# Minibinder variants against a Bacteroidota thioredoxin

A loop tryptophan was the most distinctive residue of the chosen site on this Bacteroidota thioredoxin, with a phenylalanine and several acidic side chains also nearby. The binder was a two-helix protein of 68 residues. Every structure and binding outcome described here was computed, and none was measured.

Target sequence: MKRTVIFLMAALFLVSCSNKKQEQTQVKEEIQQDGIEVLYFHGKQRCKSCVSIELRTKEMLNTYFSQEMKKGKIIFKTIDFSLKENEPIADKYEIAWSSLLLIKHQNGDETVKNLTDFGFSYAYKNPETFMTGMKEEMDNLLK

Starting binder sequence: WELRRRIRIIIKIIIFIRQMRELIREFRRAVERMEEGGERSERQRRRMRRRLMKIIRRRLRRLIRLLR

The two are predicted to dock like this:
């Protein structure tokens, strides 16, 4: 921790003379239809909280967003990131453990909301709190 | 302009450090959720560490480019 911080400070002094690159350009080239992707990344082993996040997300979406799901405006995907074919998408969203993401696509831009900690805090123990909070986040993205 | 540029670089470094500290906290929470011992849990922890290192390297490369 302390050595990592010192190393990063030293590296930045070396780089301070010439860095000006754009990071966001690649995201624009991966244009997708406008809408919301709900991505649940999971590993091979599924704990109770992991399964609850998936189940309660499906329940919430089918209860409150059935029309958006039917039209394809909201898409729910479960992704096993232990599989090699899923490494590119897991790398894109920087996934290292089970994670719940809301991704709004608008005019080639992405807005990413990470609900992982929220999901593990509530989906198993307080599913109504999880579904209510997630619905609020979905409503905010749809505005 | 040189002072303003140095200040912006320092701010970006501070933000990066805060983001790394948060990533470490997230990692610790993810490990705590894996309280089961055994070979299966150890394989899962190794994979998590490999992916975490991949994330850290990617973010560092991105920071370096952002400063340039």

In the starting model, the binder's first helix lay against target Trp97, while its second presented basic residues to target Asp91 and Glu94. Each variant was compared with the parent sequence, meaning the best design up to that point.

## L23K/R62Q/L63I

Binder Leu23 packed on target Trp97, Arg62 formed a salt bridge with target Glu94, and Leu63 had no stable contact. The variant was predicted to be a compromised binder. The pose shifted, Lys23 only grazed Glu94 and Trp97, and Gln62 and Ile63 held no contact. Both the lost packing and the lost charge pair may have contributed.

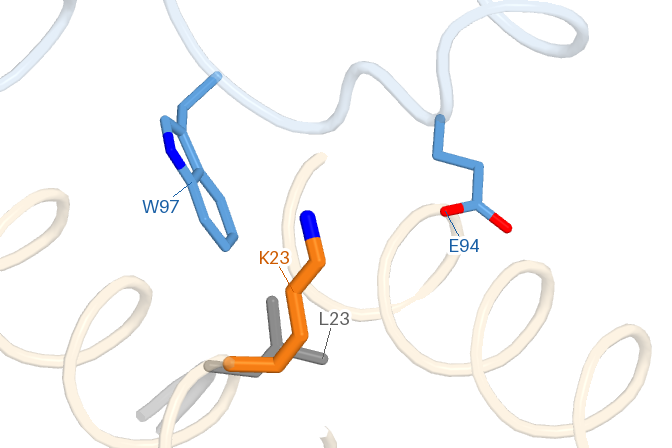
L23K with target Glu94 and Trp97, showing the old side chain in gray, the new one in orange and target residues in blue. Here and below, any dashes link polar atoms that lie close in one sampled model; the text follows the consensus of the predictions, so the two can differ.

## R33H/L63E/R68Y

Binder Arg33 rested on target Phe120, while Leu63 and Arg68 made no lasting contact. These edits seemed to leave predicted affinity lower. His33 still met Phe120 in a shifted pose, and the other two positions stayed free, so the contacts did not explain the decline.

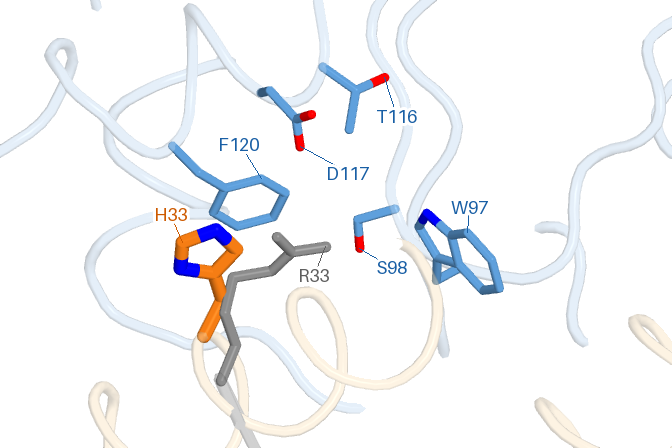
R33H with target Trp97, Ser98, Asp117 and Phe120.

## A30Q/R51H/L67F

Binder Ala30 touched target Trp97, and Leu67 was outside the interface. Binder Arg51 packed on target Phe81, Ala90 and Ala96, hydrogen-bonded to the backbone of Ala90 and Ile95, and paired with Asp91. The modelled hold on the target became much looser.

His51 kept only Ala96, Gln30 touched Trp97 and Phe120, and Phe67 stayed free. As the pose moved, binder Leu52 and Lys54 lost their packing on Trp97 and Asp91, respectively. Short, mostly neutral histidine probably could not replace arginine's reach and charge, although crowding at position 30 may also have mattered.

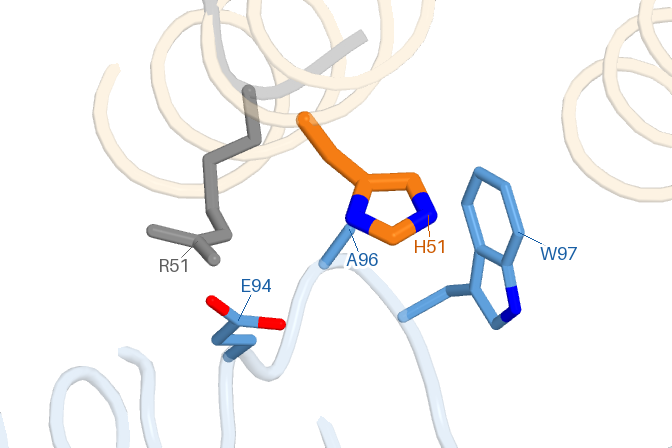
R51H with target Glu94, Ala96 and Trp97, with the old binder laid onto the new pose.

## I13F/E26I/Q44D

Binder Glu26 packed on target Trp97, Gln44 brushed target Gln45, and Ile13 had no steady partner. In the models, the variant behaved as a severely compromised binder. Ile26 still lay on Trp97, Asp44 grazed target Lys44 and Gln45, and Phe13 stayed free. The pose shifted and binder Arg47 gained target Phe81, but nothing in these contacts accounted for so large a drop.

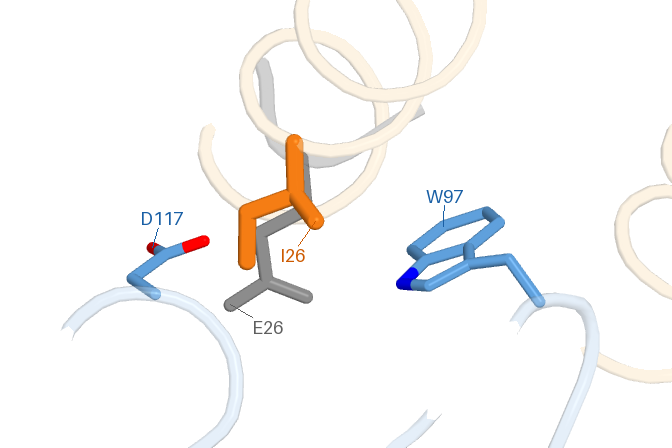
E26I with target Trp97 and Asp117.

## R6H/F16M/R29I

Of these binder residues, only Arg29 engaged the target, through a salt bridge to Asp117. Computed affinity came out lower. None of the new residues made a stable contact, though the altered pose brought binder Glu39 onto target Gln45. Isoleucine cannot pair with a carboxylate, making the lost bridge the likeliest cause.

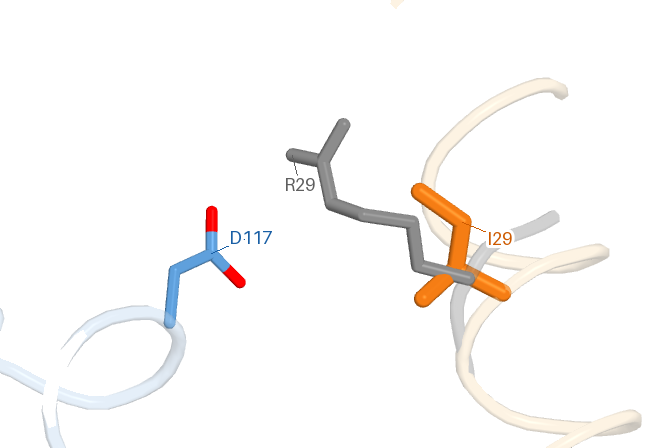
R29I with target Asp117.

## I13R/R40F/K54R/L63E

Binder Lys54 packed and paired with target Asp91, Arg40 skimmed target Gln45, and Ile13 and Leu63 were free. The predicted effect was a looser hold. Arg54 preserved both interactions with Asp91 in a shifted pose, while the other new residues had no steady partner. These small contact changes left the result unexplained.

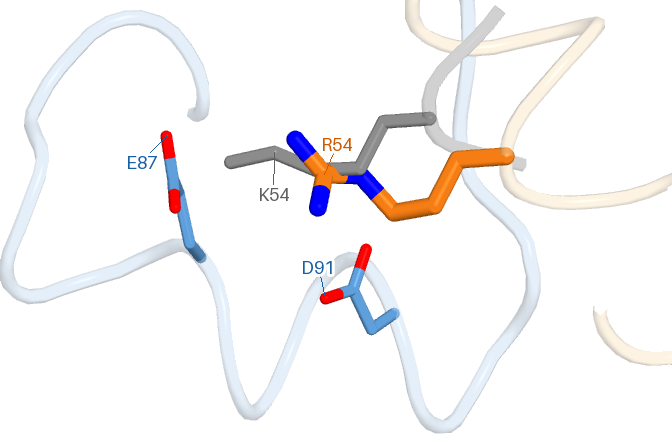
K54R with target Glu87 and Asp91.

## E26D/K54R/R62L/L67I

Binder Glu26 lay on target Trp97, Lys54 packed and paired with Asp91, Arg62 paired with Glu94, and Leu67 was free. The variant was modelled as a poorer binder. In the shifted pose, Asp26 kept Trp97 but sat close to the like-charged target Asp117. Arg54 retained only its salt bridge, and Leu62 and Ile67 made no contact. Repulsion and the lost Glu94 pairing were both plausible causes.

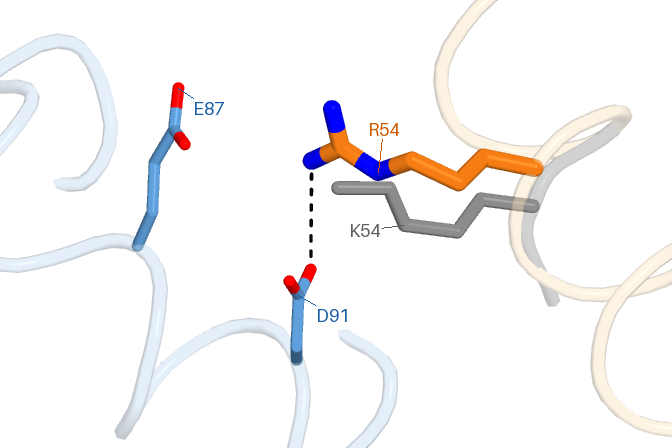
K54R with target Glu87 and Asp91.

## E36D/R59Q/R65K

Binder Arg59 packed against target Glu94 and formed a salt bridge with it, whereas Glu36 and Arg65 had no stable contact. The edits appeared to reduce predicted affinity. The pose moved, Gln59 hydrogen-bonded to Glu94, and Asp36 and Lys65 stayed free. A neutral hydrogen bond was probably a poor substitute for the charge pair.

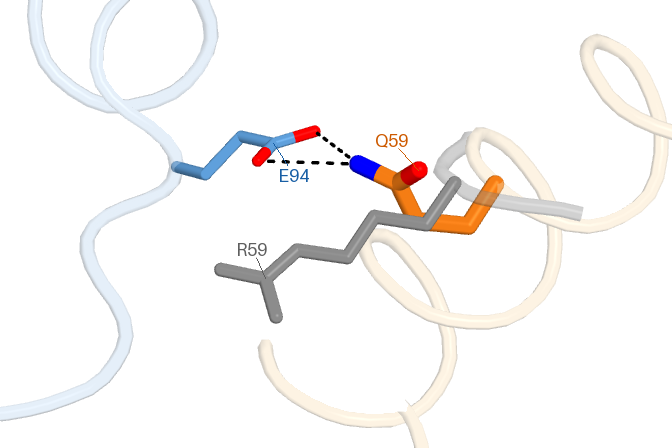
R59Q with target Glu94.

## R40A/R58L/I64L/R68Q

Binder Arg58 packed on target Glu94, Arg40 grazed Gln45, and Ile64 and Arg68 were free. The computed hold was neither clearly tighter nor looser, and the parent sequence was kept. Of the new residues, only Leu58 reached the target, brushing Asp91. In the shifted pose, binder Ile55 gained target Ile95 and Ala96 while Arg51 lost Phe81, so gains may have offset losses.

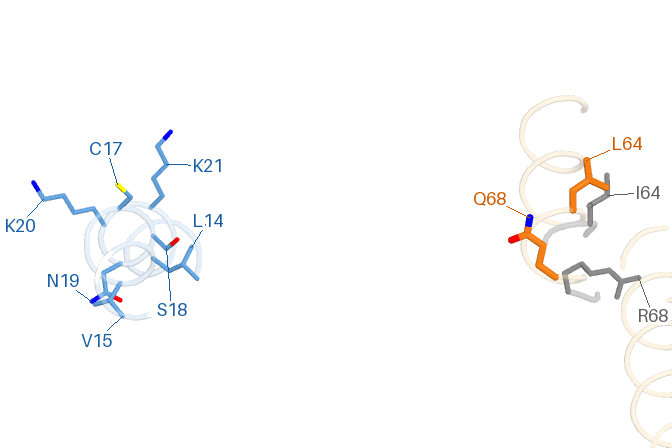
R68Q/I64L with target Leu14, Val15 and Cys17 through Lys21.

## R47K/L52F/R68K

Binder Arg47 lay against target Ser82 and Leu52 against Trp97, while Arg68 was free. The variant behaved in the predictions as roughly equivalent to the parent sequence, which was retained. Phe52 kept Trp97, and neither lysine made a stable contact. The pose shifted, and binder Arg51 lost its bonds to Asp91 and the Ile95 backbone. The contacts did not show why this cost so little.

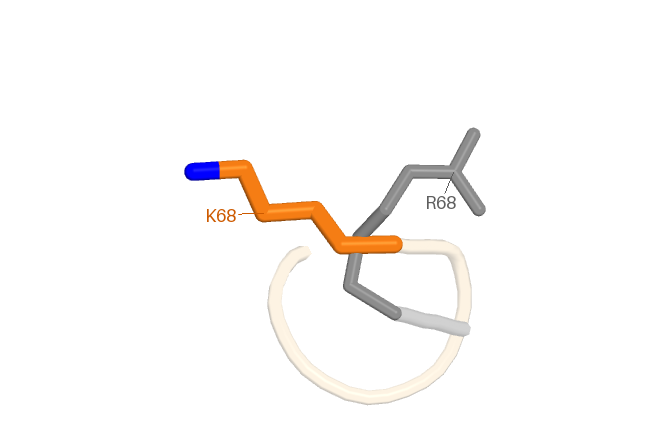
R68K, with the old binder laid onto the new pose and no target residue close enough to draw.

## G37E/R47I/L52F

Binder Gly37 had no steady contact, Arg47 touched target Ser82, and Leu52 touched Trp97. It would seem that these edits left predicted affinity higher, and the variant became the parent sequence.

In the new pose, Glu37 packed on target Cys47 and hydrogen-bonded to Ser49, contacts that glycine had no side chain to make. Ile47 placed a hydrophobic group on target Phe81, Phe52 stayed on Trp97, and binder Glu39 met Gln45. Because L52F had also appeared in the preceding neutral variant, positions 37 and 47 were the likelier contributors.

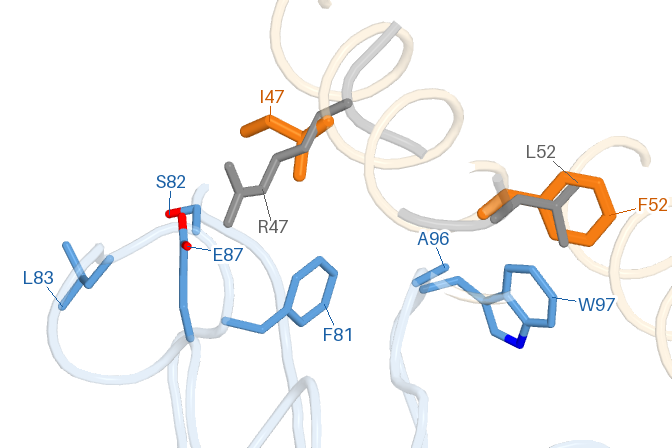
R47I/L52F with target Phe81, Ser82, Glu87, Ala96 and Trp97.

## L23Y/S41D/Q44M/K54R

Binder Leu23 now only grazed target Trp97, Ser41 brushed Gln45, and Gln44 packed on Gln45. Binder Lys54 paired with target Glu87 and Asp91 and packed on the latter. The modelled hold became tighter, and this variant was carried forward as the parent sequence.

Tyr23 packed on Trp97 and hydrogen-bonded to the Glu94 backbone, a dual role suited to its ring and hydroxyl. Asp41 packed on and hydrogen-bonded to Gln45, Met44 covered target Gly43 and Phe81, and Arg54 packed and paired with both acids. Elsewhere on the binder, Glu37 gained a bond to the target Lys48 backbone, Arg51 a bridge to Glu87, and Arg58 packing on Asp91. Binder Met48 and Phe52 left Trp97, and Arg29 stopped packing on Asp117. The added contacts probably outweighed these losses, but no edit was isolated, and K54R had already appeared in two poorer variants.

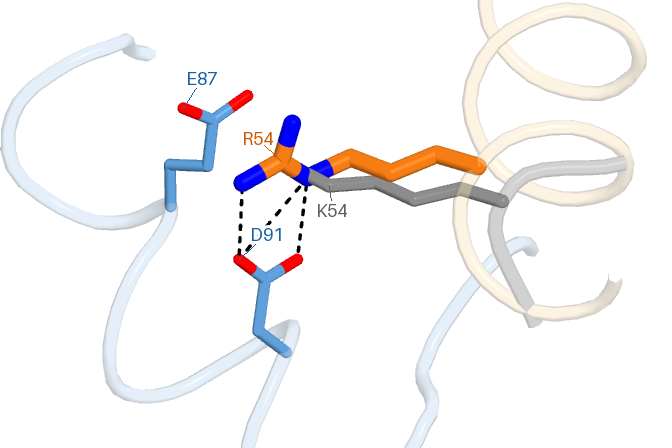
K54R with target Glu87 and Asp91.

## M34E/E39G/I55V

Binder Ile55 packed on target Glu94, Glu39 skimmed Gln45, and Met34 was free. The variant was predicted to bind about as well as the parent sequence and was not adopted. Val55 kept the Glu94 contact, suggesting that a smaller branched side chain sufficed, while Glu34 and Gly39 had no partner. Binder Met48 regained Trp97, and Arg51 lost its Glu87 bridge.

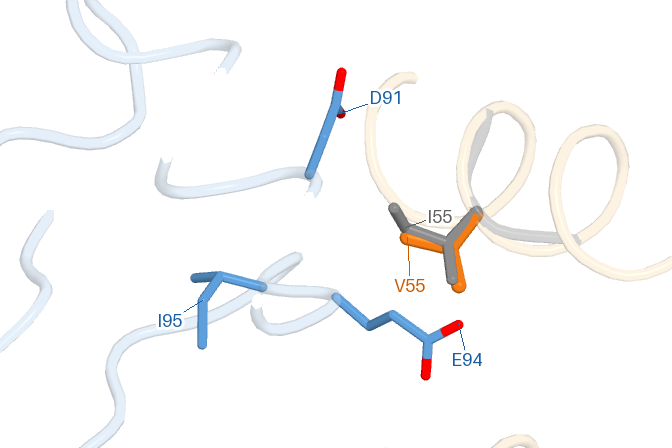
I55V with target Asp91, Glu94 and Ile95.

## Y23L/F27H/E37D

Binder Tyr23 and Phe27 packed on target Trp97, with Tyr23 also bonded to the Glu94 backbone. Binder Glu37 engaged target Cys47, Lys48 and Ser49. The edits appeared to lower computed affinity.

Leu23 only grazed Trp97, His27 remained on it, and Asp37 kept Cys47 alone. Binder Arg51 and Arg54 lost Glu87, although Met48 and Phe52 returned to Trp97. The missing hydrogen bonds probably mattered, since leucine lacks a hydroxyl and aspartate is a carbon shorter than glutamate.

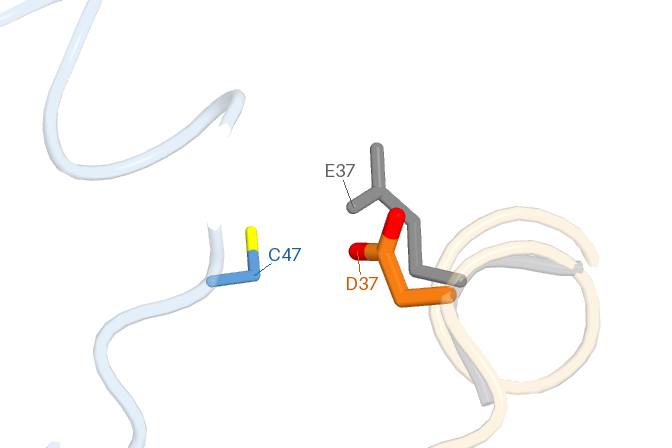
E37D with target Cys47, with the old binder laid onto the new pose.

## E32R/I55V/R58L

Binder Ile55 touched target Glu94, Arg58 packed and paired with Asp91, and Glu32 was free. The predicted hold was about unchanged, so the parent sequence stood. Val55 and Leu58 kept their packing, Arg32 stayed free, and binder Arg51 lost its Glu87 bridge. The salt bridge from position 58 seemed dispensable, perhaps because Arg51 and Arg54 also served Asp91.

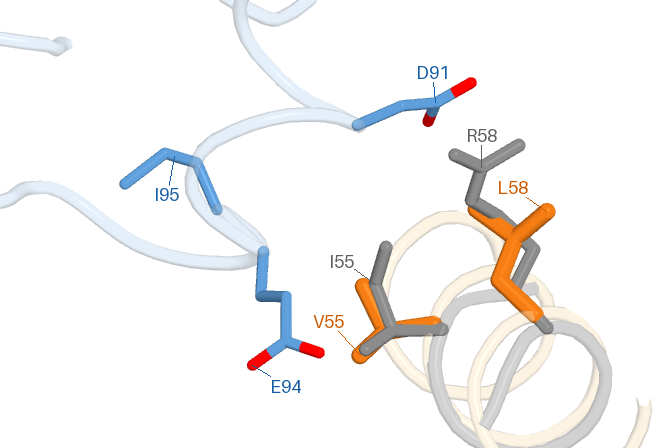
I55V/R58L with target Asp91, Glu94 and Ile95.

## E26L/A30Y/D41H/R62I

Binder Glu26 and Ala30 lay on target Trp97, Asp41 packed on and bonded to Gln45, and Arg62 paired with Glu94. The variant was modelled as a much poorer binder.

Leu26 and His41 preserved their contacts, Ile62 had none, and Tyr30 spread across target Trp97, Ser98 and Phe120, hydrogen-bonding to Ser98. Binder Glu39, Met48 and Ile55 gained packing, but Tyr23 lost its backbone bond, Arg51 its Glu87 bridge and Arg54 its Glu87 packing. A bulky residue at position 30 may have disturbed the fit, although the edits at 26 and 62 were also suspects.

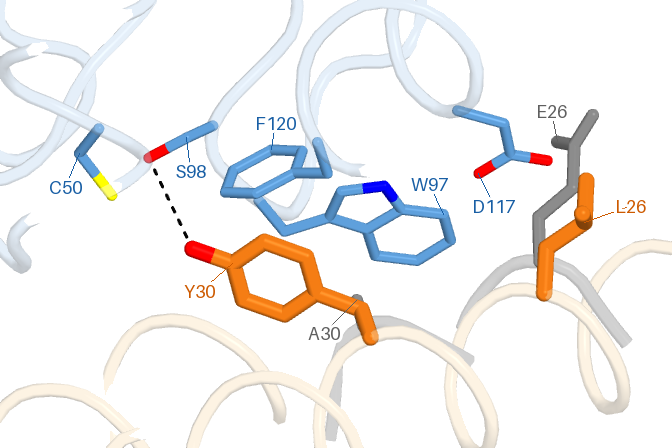
A30Y/E26L with target Cys50, Trp97, Ser98, Asp117 and Phe120.

## Y23W/F27Q/R29Q/M44F

Binder Tyr23 and Phe27 packed on target Trp97, and Tyr23 bonded to the Glu94 backbone. Binder Arg29 paired with Asp117, and Met44 covered Gly43 and Phe81. The edits left predicted affinity far lower.

Trp23 merely brushed Glu94, Gln27 exchanged packing for a hydrogen bond to Trp97, Gln29 only grazed Asp117, and Phe44 kept its partners. Binder Glu26 left Trp97, while Met34 and Met48 reached it and Ile55 gained Ile95. Losing the aromatic packing around Trp97 together with the Asp117 bridge probably explained the drop.

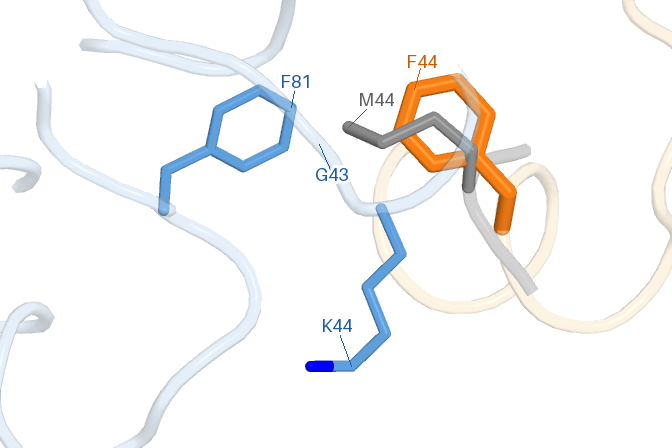
M44F with target Gly43, Lys44 and Phe81.

## The best design and the preferences of the site

The best design carried L23Y/G37E/S41D/Q44M/R47I/L52F/K54R. It had a confidently modelled interface and was predicted to bind better than the starting design.

Final binder sequence: WELRRRIRIIIKIIIFIRQMREYIREFRRAVERMEEEGERDERMRRIMRRRFMRIIRRRLRRLIRLLR

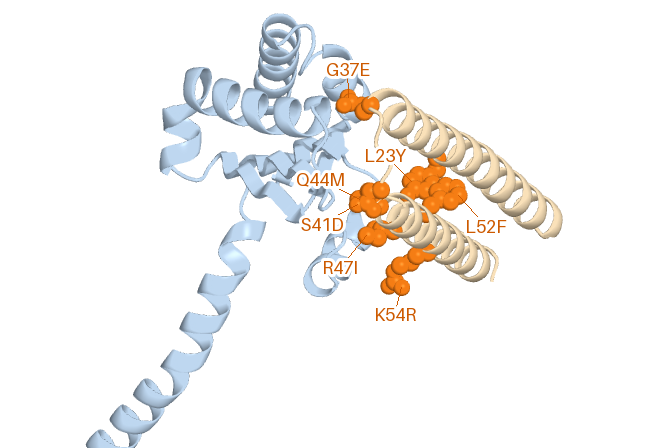
The whole final complex, with the target in pale blue, the binder in pale orange and side chains that differ from the start as orange spheres.

Because edits always came in groups, preferences at single positions remained inferences. Around target Trp97, the predictions favored binder Tyr23, Glu26, Phe27 and a small Ala30. Near target Phe81, they favored hydrophobic side chains at binder positions 44 and 47. Binder Glu37 and Asp41 extended the interface with hydrogen bonds to the target segment from Gln45 to Ser49.

The target's acids called for long, positive side chains. Binder Arg29 and Arg33 served Asp117, with Arg33 also resting on Phe120. Arg51 and Arg54 served Glu87 and Asp91, with Arg51 also bonding to the target backbone, and Arg59 and Arg62 served Glu94. Binder position 55 tolerated valine and position 58 leucine.

The predictions disfavored variants that enlarged binder Ala30, shortened Glu37, replaced Glu26 or Tyr23, put a polar residue at 27, or removed the arginine at 29, 33, 51, 59 or 62.